The target was a urease superfamily metal-dependent hydrolase from Xanthomonadaceae.

Target sequence: MDRASGLAALNTVLTTRLASRTAIAVAVGVHPSQVSRIAAGHFKKLEGHALRVCKFAQNLLLQHGSEGNAQVEALGRKMLELVSSRPEVATALNVMLDAMLNQAPGGRLAGPRPG

Starting nanobody, numbered sequentially along the chain: QVQLQESGGGLVQPGGSLRLSCAASGLTFGNIIMSWYRQAPGKERELVATTVSFFDDTQYADSVKGRFTISRDNAKNTVSLQMNSLKPEDTAVYYCNLIPLYTPSDDHYWGQGTQVTVSS

Predicted structure:
Amino acid sequence: MDRASGLAALNTVLTTRLASRTAIAVAVGVHPSQVSRIAAGHFKKLEGHALRVCKFAQNLLLQHGSEGNAQVEALGRKMLELVSSRPEVATALNVMLDAMLNQAPGGRLAGPRPG
Amino acid sequence: QVQLQESGGGLVQPGGSLRLSCAASGLTFGNIIMSWYRQAPGKERELVATTVSFFDDTQYADSVKGRFTISRDNAKNTVSLQMNSLKPEDTAVYYCNLIPLYTPSDDHYWGQGTQVTVSS
Repeated sequence: MDRASGLAALNTVLTTRLASRTAIAVAVGVHPSQVSRIAAGHFKKLEGHALRVCKFAQNLLLQHGSEGNAQVEALGRKMLELVSSRPEVATALNVMLDAMLNQAPGGRLAGPRPG
Repeated sequence: QVQLQESGGGLVQPGGSLRLSCAASGLTFGNIIMSWYRQAPGKERELVATTVSFFDDTQYADSVKGRFTISRDNAKNTVSLQMNSLKPEDTAVYYCNLIPLYTPSDDHYWGQGTQVTVSS
């Protein structure tokens, strides 16, 4: 892990709120102010406190990704079971999923439909 | 309603050992930080040791390194603190702490504390 990827991991954790600065500080054994300084890029080499904070963030993202994949697979199995046992809900479920996908953060896909 | 129950405190002589245990119940979180803190009379609460469910690197306060060992039993949601070579300055109320991960909340959960007294 180099400085850039470590810093990106930390800032991803903070912006997506997977852990607070206080939680990171407790997990790594540093003051929360050190987490803030490191997140701002106020360190030269990825070592010491900066290394421990960024490694924690990277591991948190890896674990989150692994659990997300498992959750997606489990959800898929549940959806297949539901639709197979109650096919009358398939249309309603599809409409609901389309609506949720159009409500993505930072904007709506509100433009006219092609074709 | 996460509940934390500490046990294992007591009175020991200098150089003795104790093993603290903290059992978490009501837990719905998959990934958590579990820690031991201590507070001596008239002093601020200080972090003693910390472990994370998916990270194999534990952290210790400098004053306890080499003497204390934190361990975790994921099956029982229990964290333990093995305290060896105890000194009078280790006398304090020891608190278990739990912080859930993958949540925007800053909620901390605390146990009631268990007294450790190292008599000289």

Every binding outcome here was computed from a predicted structure, and nothing was measured.

The first trial made I99E and Y102F in the nanobody, and computed binding fell sharply. In the starting design, which served as the reference, I99 lay against target A23 and V26, while Y102 hydrogen-bonded to the backbone of target L60 and H64. The variant could not be placed reliably. A charge on a nonpolar patch was a plausible cause, though the two substitutions were not tested separately.

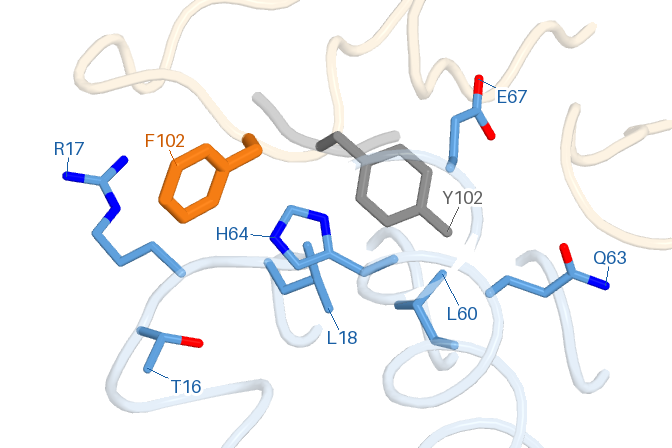
Y102F near target L18, L60 and H64, with the old side chain gray, the new one orange and target residues blue. In every panel, a dashed line is a polar contact in that particular model; a bond that most other predictions lack is treated as absent in the text.

In trial 2, N31T, S35N and T103A scored far below the reference. N31 had hydrogen-bonded to target E67, whereas S35 and T103 only grazed the surface. With no dependable model of the new complex, the cause stayed unclear.

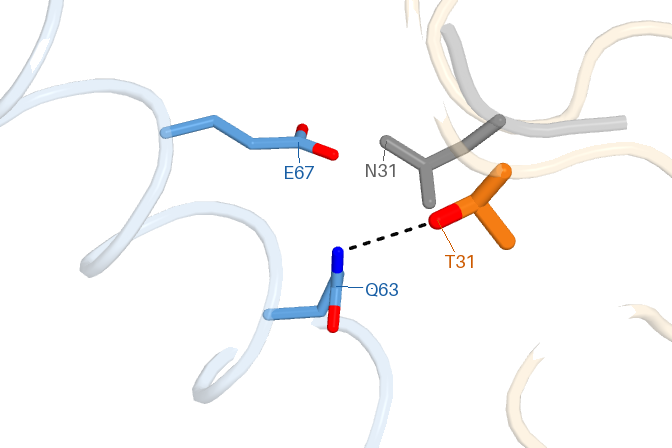
N31T beside target Q63 and E67.

Trial 3, V52W with F54W in CDR2, was predicted to weaken binding. V52 had rested on target A27 and F56, and F54 on target N59, L60 and Q63. Two tryptophans may have been too bulky for these helical surfaces, although no reliable binding mode emerged to show it.

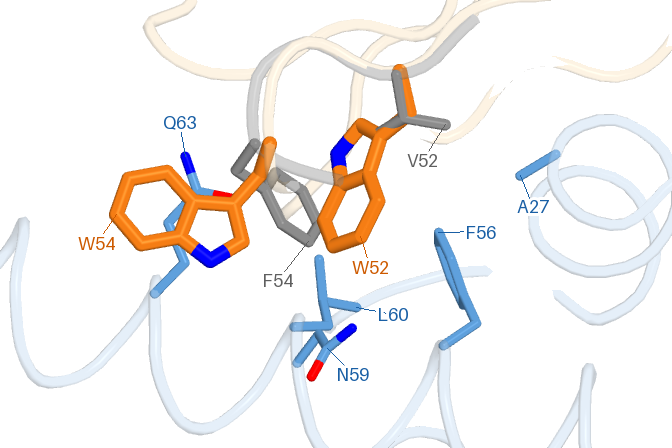
V52W and F54W with target A27, F56, N59, L60 and Q63.

The fourth trial, I33L with T50Y, was expected to reduce affinity. Binder position 33 traded target A23 for F56. Y50 also lay on F56, giving up threonine's hydrogen bond to the backbone of target V26. The whole nanobody shifted, perhaps to accommodate the larger ring.

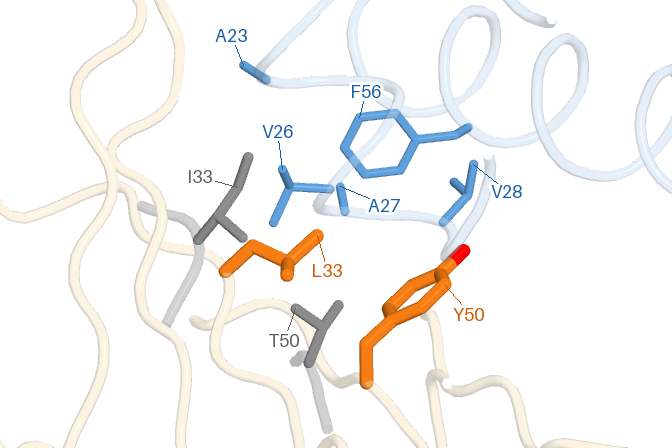
I33L and T50Y among target A23, V26, A27 and F56.

Trial 5 combined G30S, P100V and Y102G, and computed binding went up. G102 kept the main-chain hydrogen bond to L18 in a target loop while shedding all of tyrosine's side-chain contacts, so the ring was evidently dispensable here. Binder positions 30 and 100 made no persistent contact before or after. Elsewhere, N31 reached target L60, I33 reached target F56, and D57 formed a salt bridge with target R52. A more flexible CDR3 may have let the other loops settle, though no single substitution could be credited. All three entered the reference.

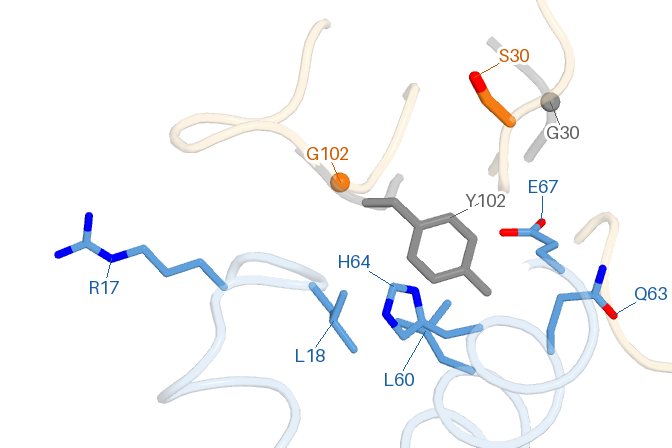
Y102G and G30S with target L18, L60, H64 and E67.

N31Y, S35M and V52K, in trial 6, were predicted to diminish binding severely. The original residues had faced target L60, V26 and F56, respectively. The variant's placement was uncertain, but lysine seemed a poor partner for a hydrophobic site, and the other two added bulk.

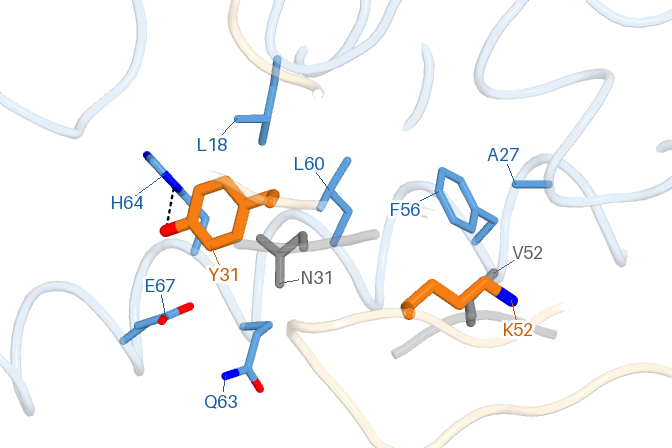
N31Y and V52K with target A27, F56 and L60.

Trial 7 made the conservative substitutions I33V and I99L and scored below the reference. The shorter V33 no longer reached target A23, and L99 lost target V26. A new hydrogen bond from S30 to target E67 apparently did not compensate for the thinner packing.

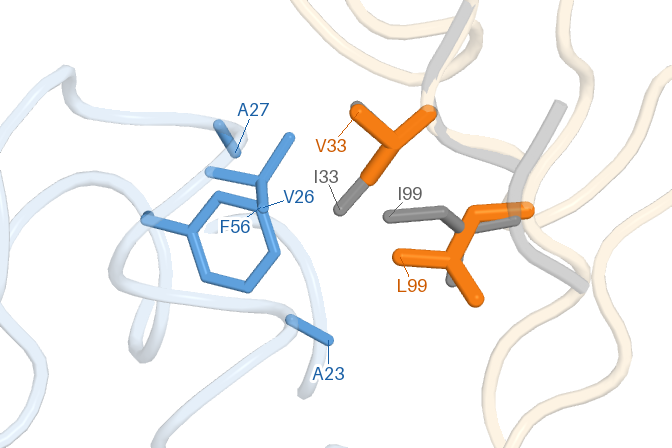
I33V and I99L against target A23, V26, A27 and F56.

With F54T and F55Y in trial 8, computed binding dropped steeply. F54 had spanned target F56, N59, L60 and Q63, and threonine retained only Q63. Y55 still lay on target F56 and N59, which made the missing ring at binder position 54 the likelier cause.

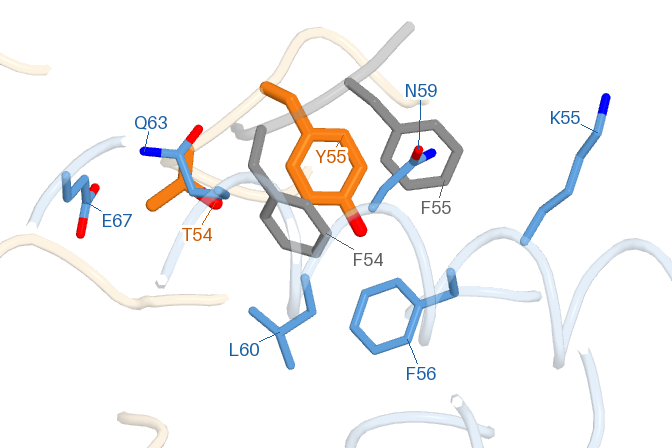
F54T and F55Y along target F56, N59, L60 and Q63.

Trial 9, T50Y with L101Y, was expected to reduce affinity greatly. T50 had fitted against target V26 and A27, and L101 against target A19 and L60. The complex could not be modelled with confidence, but this second setback involving Y50 suggested limited room there.

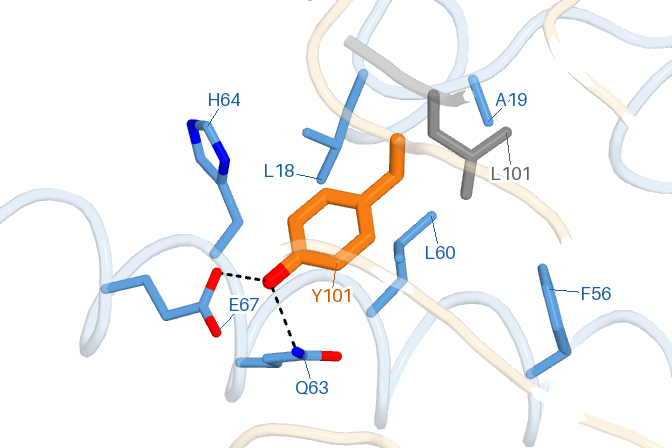
L101Y near target A19, F56 and L60.

Trial 10 introduced N31L and I32Y in CDR1 and was predicted to strengthen binding. Where asparagine had touched only target L60, leucine covered L60, Q63 and H64, as might be expected of an aliphatic side chain lying along a helix. Hydrogen bonds also formed from S30 to target E67 and from T50 to the backbone of target V26. Binder position 32 had no lasting contact in either form, so L31 was the more obvious contributor, though it was not tested alone. Both were carried forward.

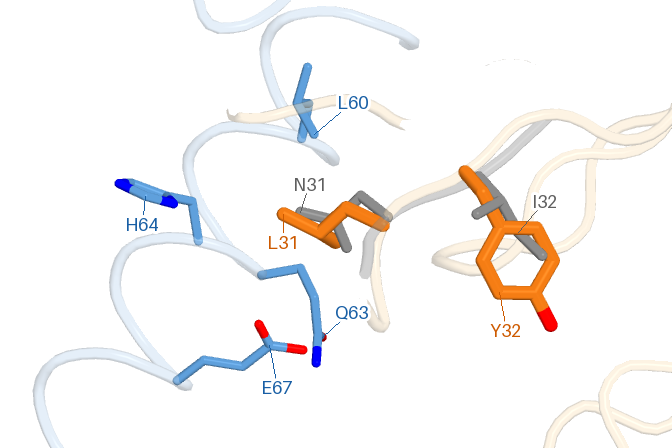
N31L and I32Y with target L60, Q63, H64 and E67.

In trial 11, F55Y and T58F left computed binding essentially unchanged. Y55 kept the ring's packing and added a hydrogen bond to the backbone of target F56. Against that, F58 lost the main-chain bond to target R52, and T50 lost its bond to target V26. Gains and losses may have cancelled, and neither substitution was kept.

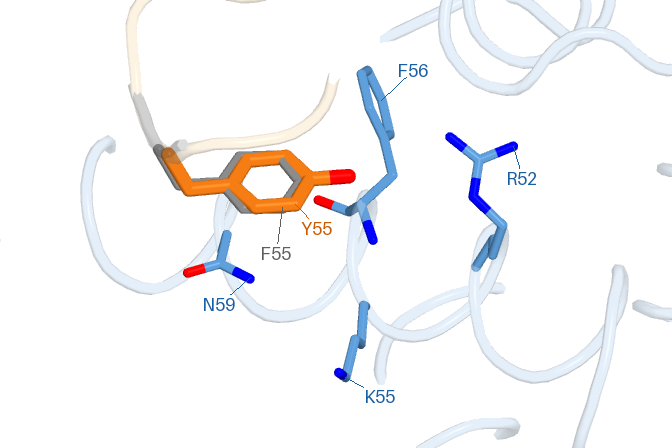
F55Y beside target R52, K55, F56 and N59.

Trial 12, comprising I33V, T50I and F55M, scored below the reference. V33 held only target A27, losing A23 and F56. I50, lacking a hydroxyl, lost the bond to target V26 and merely brushed that helix. M55 preserved the old contacts and added target K55, so the trouble more probably lay with the other two.

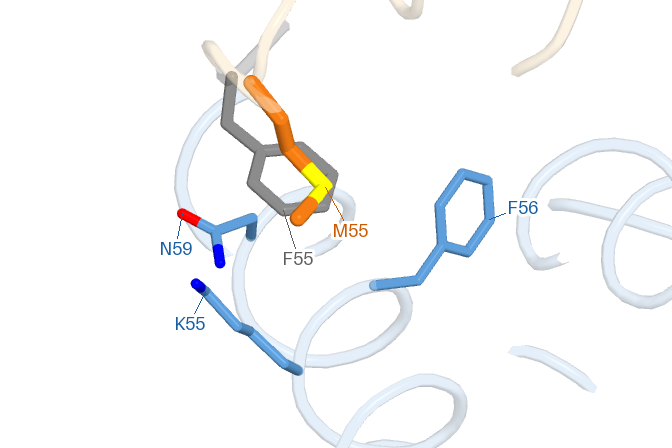
F55M next to target K55, F56 and N59.

F54Q and D57N, in trial 13, were predicted to weaken binding markedly. Like threonine before it, Q54 touched only target Q63. Neutral N57 gave up the salt bridge to target R52, instead contacting target F56 and the backbone of A27. The result again suggested that a polar side chain could not replace the binder's F54.

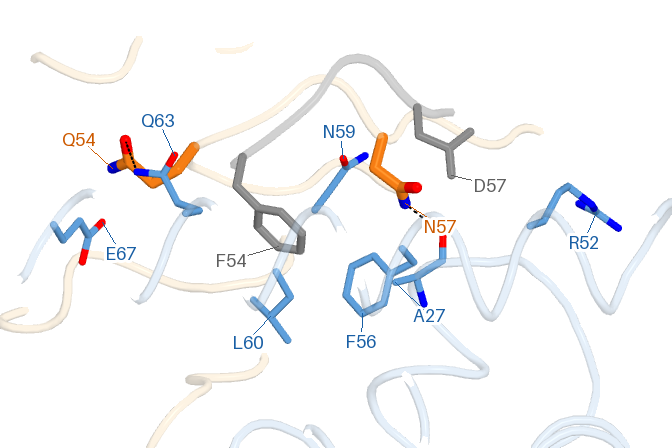
F54Q and D57N with target A27, R52, F56 and Q63.

Trial 14 paired S35W with D106T, and computed binding went far down. The small S35 had just reached target V26, and D106 had hydrogen-bonded to target S20. No trustworthy arrangement was found for the variant. Crowding by tryptophan was plausible, but could not be separated from the CDR3 change.

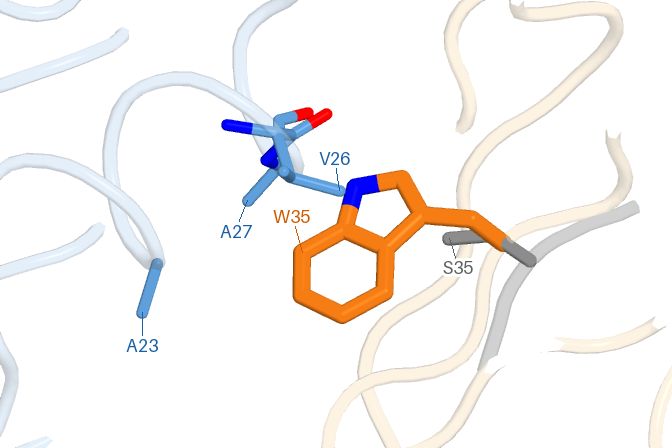
S35W, laid onto the reference pose, near target A23, V26 and A27.

In trial 15, F54V, F55L and P104G scored far below the reference. V54 kept target F56 and Q63 but lost N59 and L60, and the binder's I33 and T50 also lost contacts. L55 retained its partners, and G104 gained a main-chain hydrogen bond to target R17. Hydrophobicity alone therefore seemed insufficient at binder position 54 without the reach of the phenyl ring.

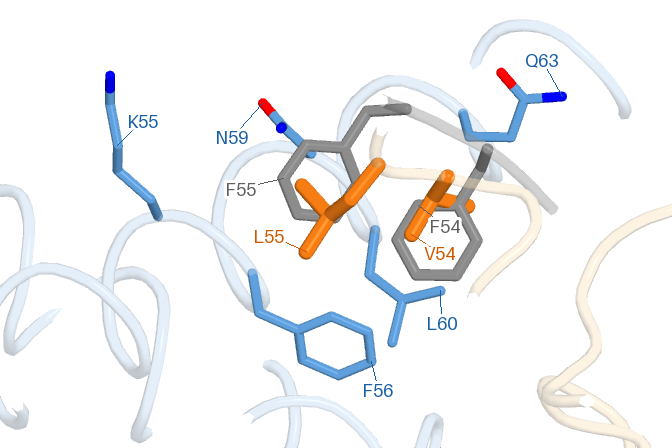
F54V and F55L against target F56, N59, L60 and Q63.

Trial 16, F55D with D106G, was predicted to boost binding. D55 exchanged packing on target F56 and N59 for a hydrogen bond to N59, whose amide is a natural partner for a carboxylate. G106 let go of target S20. Binder V52, L101 and P104 gained packing on target A27, F56 and R17, respectively, while I33 lost target F56, and D57 and T58 lost their bonds to target R52. These mixed changes did not clearly explain the gain. Both substitutions were kept.

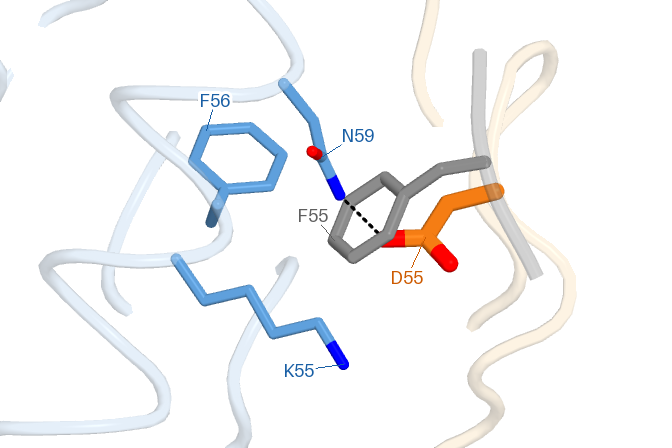
F55D beside target K55, F56 and N59.

The design from trial 16 was the best overall and scored far above the start, carrying G30S, N31L, I32Y, F55D, P100V, Y102G and D106G.

Final sequence: QVQLQESGGGLVQPGGSLRLSCAASGLTFSLYIMSWYRQAPGKERELVATTVSFDDDTQYADSVKGRFTISRDNAKNTVSLQMNSLKPEDTAVYYCNLIVLGTPSGDHYWGQGTQVTVSS

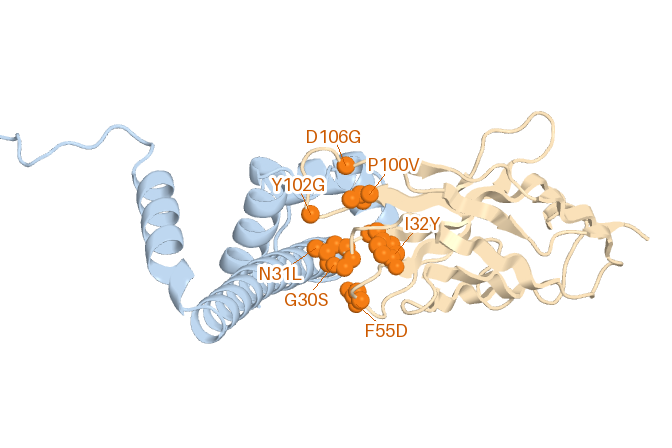
The final complex, with the target pale blue, the binder pale orange and side chains that differ from the start as orange spheres.

Taken together, the predictions favored closely fitted, mostly nonpolar packing on two helical patches, although every trial changed several residues and each assignment remained an inference. The target surface from F56 to H64 was best served by phenylalanine at binder position 54, leucine at 31 and 101, and a compact valine at 52. The patch at target A23, V26 and A27 suited the β-branched binder residues I33 and T50, with I99 best left alone. Around this core, binder S30 and D55 supplied hydrogen bonds to target E67 and N59, and G102 paired with the backbone of target L18 without needing a side chain. Aromatic rings at binder positions 55 and 102 were dispensable, as was the acid at 106. The predictions disfavored designs with a smaller or polar residue at 54, extra bulk at 35, 50 or 52, or a charge at 52 or 99.